# Minibinder mutations against a Uma2 family endonuclease

A tryptophan on a strand, close to a glutamate and a helix carrying both charged and hydrophobic side chains, was the landmark of this site. The target was a Uma2 family endonuclease from Hyphomicrobiales, and the binder had 63 residues. All structures and binding outcomes here came from computation rather than measurement.

Target sequence: MNTHVAPPPGKLTAEEFLDFIEGRPREERWQLIDGEAFVMMSPATHPHQMISRNLARLLDNALEQHRPELAALHEFGIRSDEHPDFLAVADVAVVVGQVENEVYGSRFFLAAEILSDSNTREAISHKRIVYAASPDCLHVLIVSQKDFAVEVWSRSNDWQGRVFRSPDDLIELSEFGFSCRVADLYRGTPVK

Starting binder: MLSSYFGLSKSQVRKYSPKVLQMIENQPNNPQQEELYGGDPEAFKKDRESVKKIIAEVRKERQ

Predicted complex (target, then binder):
């Protein structure tokens, strides 16, 4: 059974995108970014999974003490009221810890992307901009798998990007009571 | 160089609100922001000039 079906050419609405993926195998994970459909390869690499786990665990530890009504989720589906041609999946998101039975949400306080070879610069830049434009979003993180590099964009400093590259550099997200070293995110991976 | 920087297309910029366009423009031109490009000041300058030009064109189209 051959299912190599490309998405329709050109830009899609959310409705057209959802109709398209309805006919796809469930294990395929698709995103709609700026009206273009992208398939996410599965499974993610082990370093990707480990970084995601480390980040989510460290966030939850801080949230339990400072914002216990919030939780860190993996692979959180994101929709945007201002960008109806955007249905994406953030690797980690901080959200209200009381969830409903839904696939996509528009309310999140942090979104993180752990970079893979399947990301284009245009897609990741658009994700960052759309996430930062979300009313409740306080931080967007872009995390490298290739070396120690964590990009932090925060509402508190007018969305000016900062990059942390030294293992002992301290990343602080004060709204969550969160503090970790760059090296903490990469614990258990071969990344140096 | 990290993948999250000013490499935005005109098609994408046309979809952004004035508030979002201002947010993109508010990135300072200093060494701390060059780190987004691995400390490459020429790449940073080129991308910043390109994005500013695109934003100006989009604003003109909206008038």
């Amino acid at each position: 059974m051959n299912t190599h079906v490309a998405p329709p050419p050109g830009k899609l609405t959310a409705e057209e995108f959802l109709d398209f993926i309805e006919g796809r195998p469930r294990e395929e994970r698709w995103q709609l970014i700026d009206g273009e459909a992208f398939v996410m390869m599965s499974p993610a690499t082990h370093p990707h999974q480990m970084i995601s786990r480390n980040l989510a665990r460290l966030l939850d530890n801080a949230l339990e003490q400072h914002r216990p009504e919030l939780a860190a989720l993996h692979e959180f589906g994101i929709r945007s009221d201002e960008h109806p041609d955007f249905l994406a999946v953030a690797d980690v998101a901080v959200v209200v810890g009381q969830v409903e039975n839904e696939v996509y949400g528009s309310r999140f306080f942090l979104a993180a992307e752990i970079l893979s070879d399947s990301n284009t610069r245009e897609a990741i830049s658009h994700k960052r901009i759309v996430y930062a434009a979300s009313p409740d979003c306080l931080h967007v993180l872009i995390v490298s798998q290739k070396d120690f590099a964590v990009e932090v964009w925060s509402r508190s400093n007018d969305w000016q990007g900062r990059v942390f590259r030294s293992p002992d550099d301290l990343i602080e997200l004060s709204e969550f009571g969160f503090s970790c070293r760059v090296a903490d995110l990469y614990r258990g991976t071969p990344v140096k | 160089m990290l993948s999250s920087y000013f490499g935005l297309s005109k098609s994408q910029v046309r979809k952004y609100s004035p508030k979002v366009l201002q947010m993109i423009e508010n990135q300072p031109n200093n060494p701390q922001q060059e780190e987004l490009y691995g400390g490459d000041p020429e790449a940073f300058k080129k991308d910043r000039e390109s994005v500013k030009k695109i934003i100006a064109e989009v604003r003109k189209e909206r008038q």

Each trial mutated the baseline, meaning the best binder so far, and was compared with it.

## Trial 1: methionine in place of Gln12

Methionine in place of Gln12 appeared in the model to enhance binding. In the binder's first helix, glutamine had rested against the target's Asp34 and His126. Methionine kept both and also reached Glu122, suggesting that a flexible, nonpolar chain fitted well along these side chains. The mutation was carried forward.

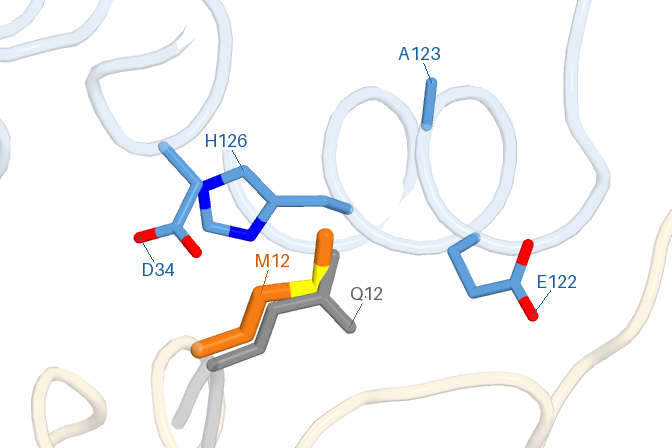
Methionine in place of Gln12 near Asp34, Glu122 and His126, with the old side chain gray, the new one orange and target residues blue. The close-ups each come from a single predicted structure, whose polar contacts are dashed; a bond that most other predictions lack is treated as absent in the text.

## Trial 2: arginine in place of Lys15, isoleucine in place of Leu36

With arginine at 15 and isoleucine at 36, the predicted result was weaker binding. Arginine preserved the lysine's salt bridges to target Asp34 and Asp85. Isoleucine, in the binder's third helix, still met target Glu151 and Trp153 but lost Gly161. Its earlier branching may have fitted less well, though neither mutation was tested alone. Both were dropped.

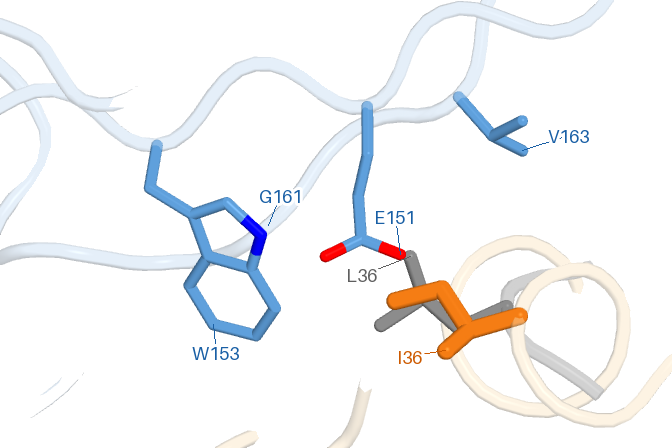
Isoleucine in place of Leu36, with target Glu151, Trp153 and Gly161.

## Trial 3: aspartate in place of Ser4

Predicted affinity turned out lower with aspartate in place of Ser4, so the baseline stayed. In the binder's opening loop, serine had made backbone hydrogen bonds to target Ser125 and Arg128. Aspartate gained a salt bridge to target Arg121 but lost the Arg128 bond, and the neighboring Ser3 lost its backbone bond to target Glu151. The new charge pair apparently did not repay the disturbance to the loop.

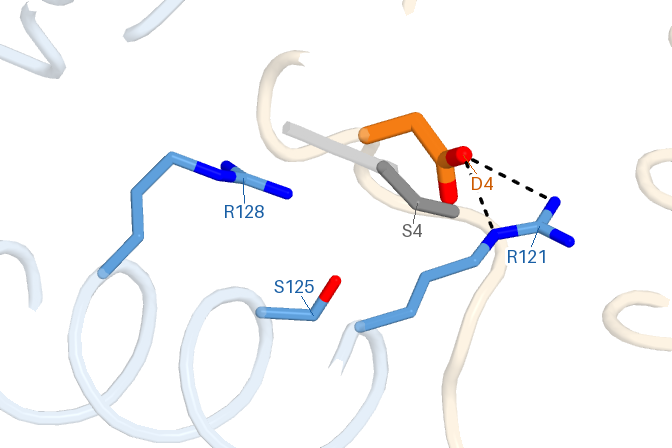
Aspartate in place of Ser4, with target Arg121, Ser125 and Arg128.

## Trial 4: threonine in place of Ser4 and Gly7, histidine in place of Tyr16

Next to the baseline, the variant with threonines at 4 and 7 and histidine at 16 was predicted to bind far worse. It had no reliable placement on the target and was discarded. Tyr16 had lain against target His83, His126 and Ile129, hydrogen bonding to His126. A smaller ring might have weakened that patch, but the two loop threonines could equally have been responsible.

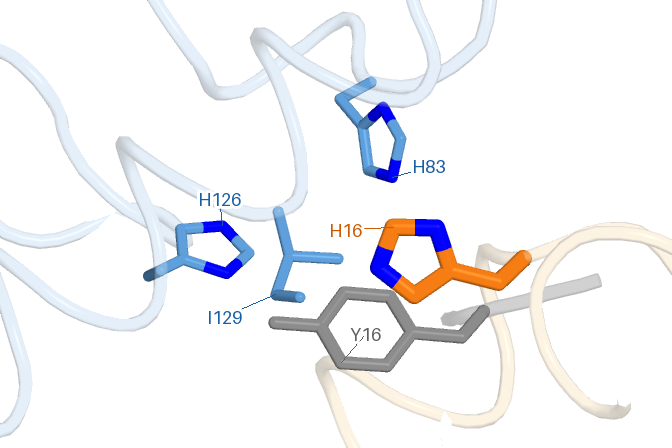
Histidine in place of Tyr16, with target His83, His126 and Ile129.

## Trial 5: glycine in place of Ser4, valine in place of Gly7

Introduced together, glycine at 4 and valine at 7 improved predicted binding, and both were kept. Position 4 gave up its hydrogen bonds and its contact with target Arg121. Position 7, previously only grazing the target helix, now packed against Arg121 and Glu122 and made a backbone hydrogen bond to Ser125. Valine plausibly covered the nonpolar stems of those charged residues while glycine let the loop adjust.

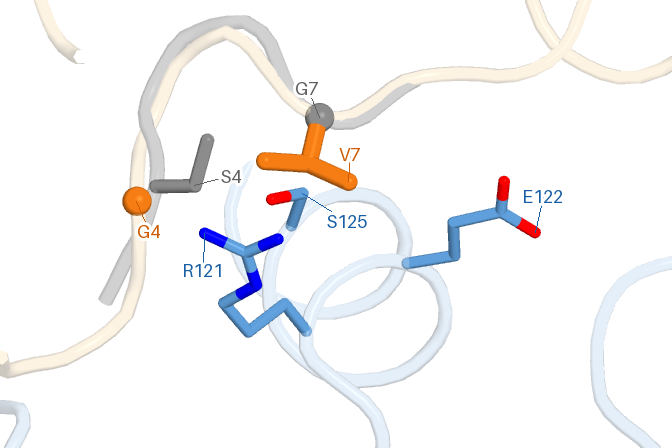
Glycine in place of Ser4 and valine in place of Gly7, with target Arg121, Glu122 and Ser125.

## Trial 6: glutamate in place of Gln32, leucine in place of Tyr37

Modelling glutamate at 32 and leucine at 37 left binding about the same. Gln32 had touched target Arg162 and hydrogen bonded to the Val163 backbone, whereas glutamate held no lasting contact. Leucine, replacing a barely engaged tyrosine, settled against target Val163 and Arg165. Gain and loss in the third helix may have cancelled, and the baseline stood.

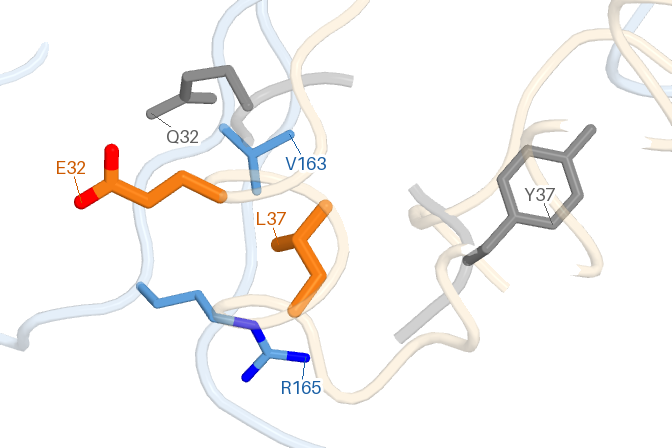
Leucine in place of Tyr37 and glutamate in place of Gln32 near target Val163 and Arg165, with the old binder laid onto the new pose.

## Trial 7: phenylalanine in place of Leu2, aspartate in place of Lys15, alanine in place of Val20

Taking on phenylalanine at 2, aspartate at 15 and alanine at 20 brought a large predicted loss of binding. Leu2 had sat against target Ser144, Ala149 and Glu151, while Val20 was peripheral. Aspartate put a negative charge where lysine had paired with target Asp34 and Asp85. Repulsion there or crowding at position 2 was plausible, but the model found no trustworthy pose to check. None was kept.

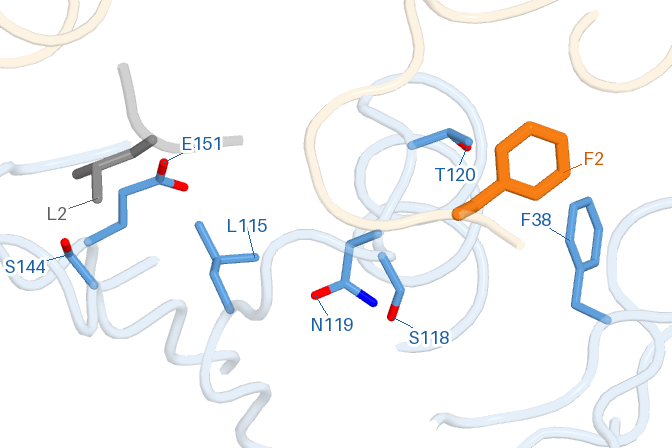
Phenylalanine in place of Leu2 near target Leu115, Ser144 and Glu151, with the variant laid onto the earlier design's pose.

## Trial 8: glycine in place of Ser3, serine in place of Lys15

Computed affinity came out higher with glycine at 3 and serine at 15, and both joined the baseline. Glycine shed the serine's packing on target Ile124 and Ile142, but hydrogen bonded to Arg128 and Glu151 through its backbone. Serine at 15 gave up both salt bridges while removing a positive charge near target Lys11. Those bridges were evidently dispensable, although the contacts did not clearly explain the gain.

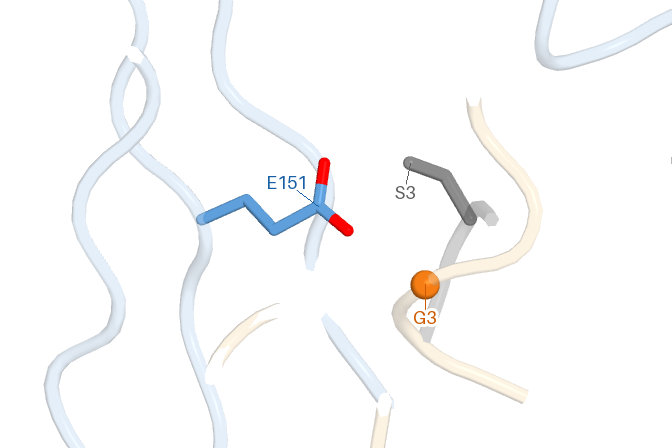
Glycine in place of Ser3 near target Glu151, with the old binder laid onto the new pose.

## Trial 9: aspartate in place of Val7, phenylalanine in place of Leu8

Against the baseline, the variant with aspartate at 7 and phenylalanine at 8 bound far worse in the prediction and was rejected. Both loop positions kept their target partners: Arg121, Glu122 and Ser125 for 7, and Ser125 and Ile129 for 8. The contacts therefore explained little. A carboxylate beside Glu122, or a bulky ring against the helix, could have been costly.

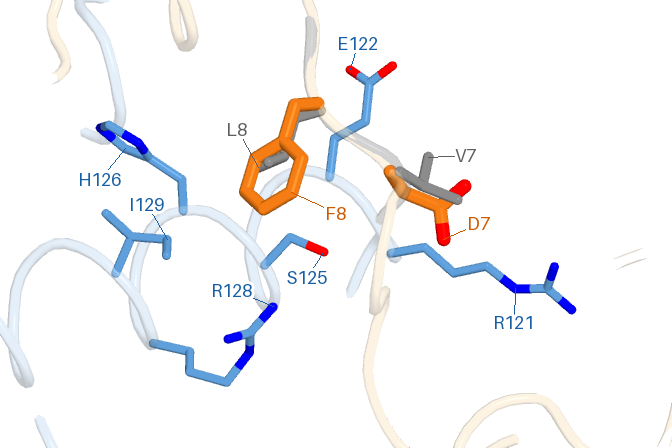
Aspartate in place of Val7 and phenylalanine in place of Leu8, with target Arg121, Glu122, Ser125 and Ile129.

## Trial 10: tyrosine in place of Leu2, glutamate in place of Leu8

Tyrosine at 2 with glutamate at 8 greatly impaired predicted binding, and neither was retained. Leu2 had nestled among target Ile142, Ser144, Ala149 and Glu151, but tyrosine touched only Leu115. Glutamate hydrogen bonded to target Ser125 and lost the leucine's packing on Ile129. Two hydrophobic anchors seemed to have been given up at once.

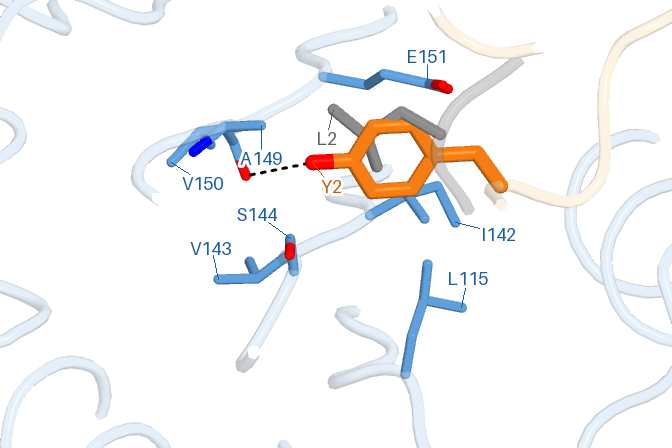
Tyrosine in place of Leu2, with target Leu115, Ile142, Ser144, Ala149 and Glu151.

## Trial 11: phenylalanine in place of Leu2, asparagine in place of Leu8

The model with phenylalanine at 2 and asparagine at 8 indicated much weaker binding, so the baseline held. The ring kept target Ala149 and Glu151 but traded Ile142 and Ser144 for Val163. Asparagine exchanged the leucine's packing for a backbone hydrogen bond to target Glu122. The binder's Gly3 also lost both backbone bonds, suggesting a displaced loop.

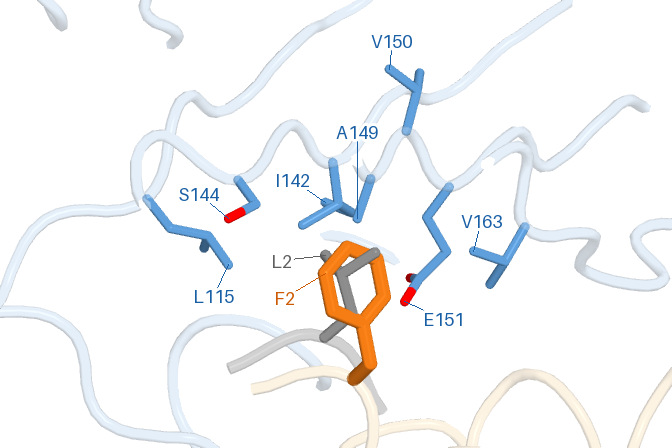
Phenylalanine in place of Leu2, with target Ile142, Ser144, Ala149, Glu151 and Val163.

## Trial 12: arginine in place of Tyr5, valine in place of Ile24, alanine in place of Pro28

With arginine at 5, valine at 24 and alanine at 28, the expected result was stronger binding, and all three were carried forward. Tyr5 had leaned on target Arg128 and Trp153. Arginine instead formed a salt bridge with Glu151 and backbone hydrogen bonds to Ser125 and Arg128, despite approaching the positive Arg165. The binder's Phe6 took up packing on Trp153.

In the second helix, valine preserved contact with target Ile129, while alanine lost the proline's contact with Gln160. The rearranged loop was a likely source of the gain, but no variant isolated it.

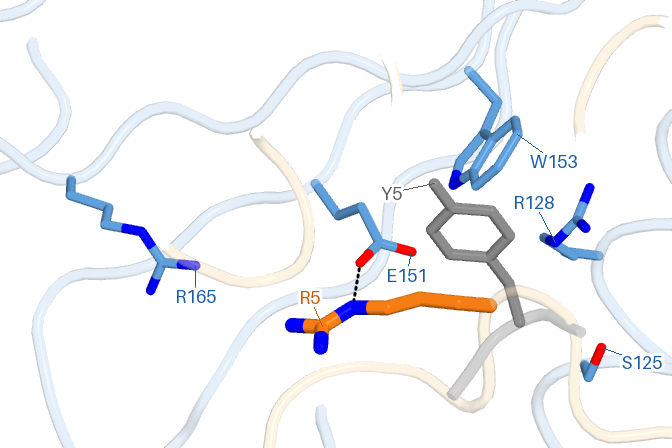
Arginine in place of Tyr5, with target Ser125, Arg128, Glu151, Trp153 and Arg165.

## Trial 13: leucine in place of Asp47

Predicted affinity fell with leucine in place of Asp47, which was not adopted. From the binder's fourth helix, aspartate had formed a salt bridge with target Arg121, and leucine found no steady partner. As the only mutation, it suggested that this charge pair was useful.

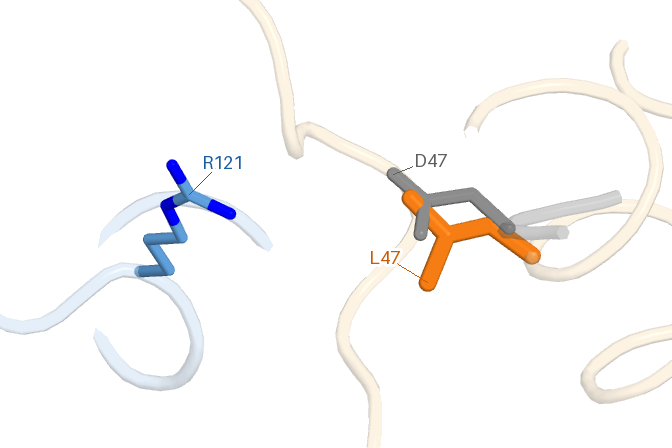
Leucine in place of Asp47, with target Arg121.

## Trial 14: tyrosine in place of Phe6, valine in place of Leu8

The variant with tyrosine at 6 and valine at 8 was predicted to bind about as well as the baseline, which remained. Tyrosine only brushed target Trp153, and valine kept Ser125 but lost His126 and Ile129. New packing by the binder's Arg5 on target Ile124 and Ile142 may have compensated.

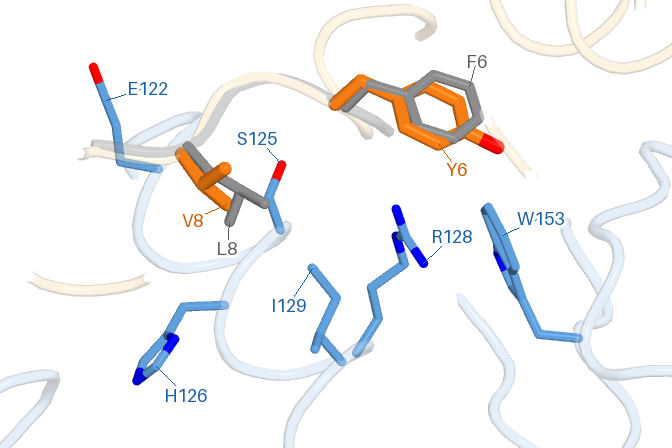
Valine in place of Leu8 and tyrosine in place of Phe6, with target Ser125, His126, Ile129 and Trp153.

## Trial 15: histidine in place of Ser9, leucine in place of Ser15, tryptophan in place of Leu36

Histidine at 9, leucine at 15 and tryptophan at 36 sharply reduced computed binding and were discarded. Histidine gained packing on target Glu122, but leucine lost the serine's backbone hydrogen bond to His83. Tryptophan kept Leu36's packing partners and added target Val163, yet lost the backbone bond to Arg165. The binder's Arg5 also lost its salt bridge to target Glu151, perhaps crowded out by the large ring.

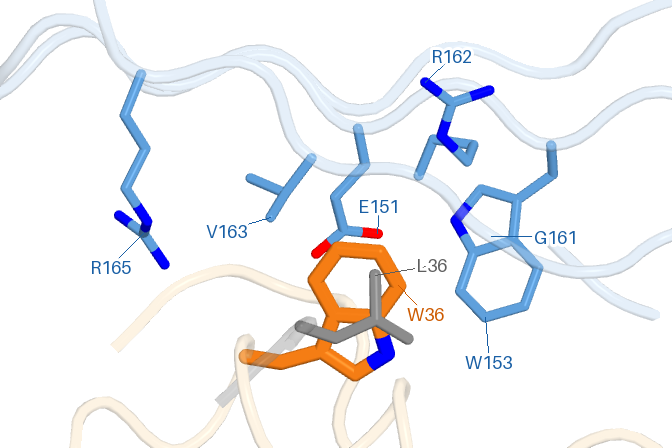
Tryptophan in place of Leu36, with target Glu151, Trp153, Val163 and Arg165.

## The resulting binder

The best design came from trial 12. It was predicted to bind far better than the start, with a confidently modelled interface.

Final binder: MLGGRFVLSKSMVRSYSPKVLQMVENQANNPQQEELYGGDPEAFKKDRESVKKIIAEVRKERQ

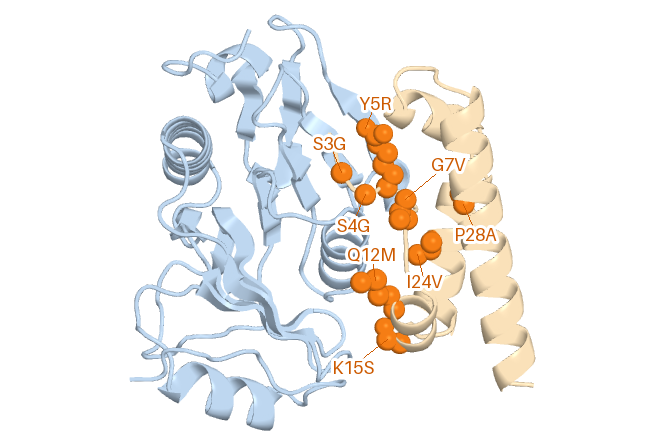
The final complex, with the target pale blue, the binder pale orange and side chains that differ from the start as orange spheres.

## What the target wanted

The predictions favored a binder loop fitted closely between the target's helix and strands. It had leucine at 2 against Ile142 and Ala149, glycines at 3 and 4, arginine at 5 for Glu151, and aliphatic residues at 7 and 8 along the helix. Beyond the loop, the clearest evidence supported methionine at 12 and aspartate at 47, opposite Arg121. Tyr16, Met23 and Val24 covered the target's Ile129, Phe6 and Leu36 covered its Trp153, and a small serine sufficed at 15.

The predictions disfavored aspartate at 4 and leucine at 47. They also argued against aromatics at 2, polar or bulky residues at 8, aspartate at 7 or 15, and isoleucine or tryptophan at 36, although these were only tested alongside other mutations.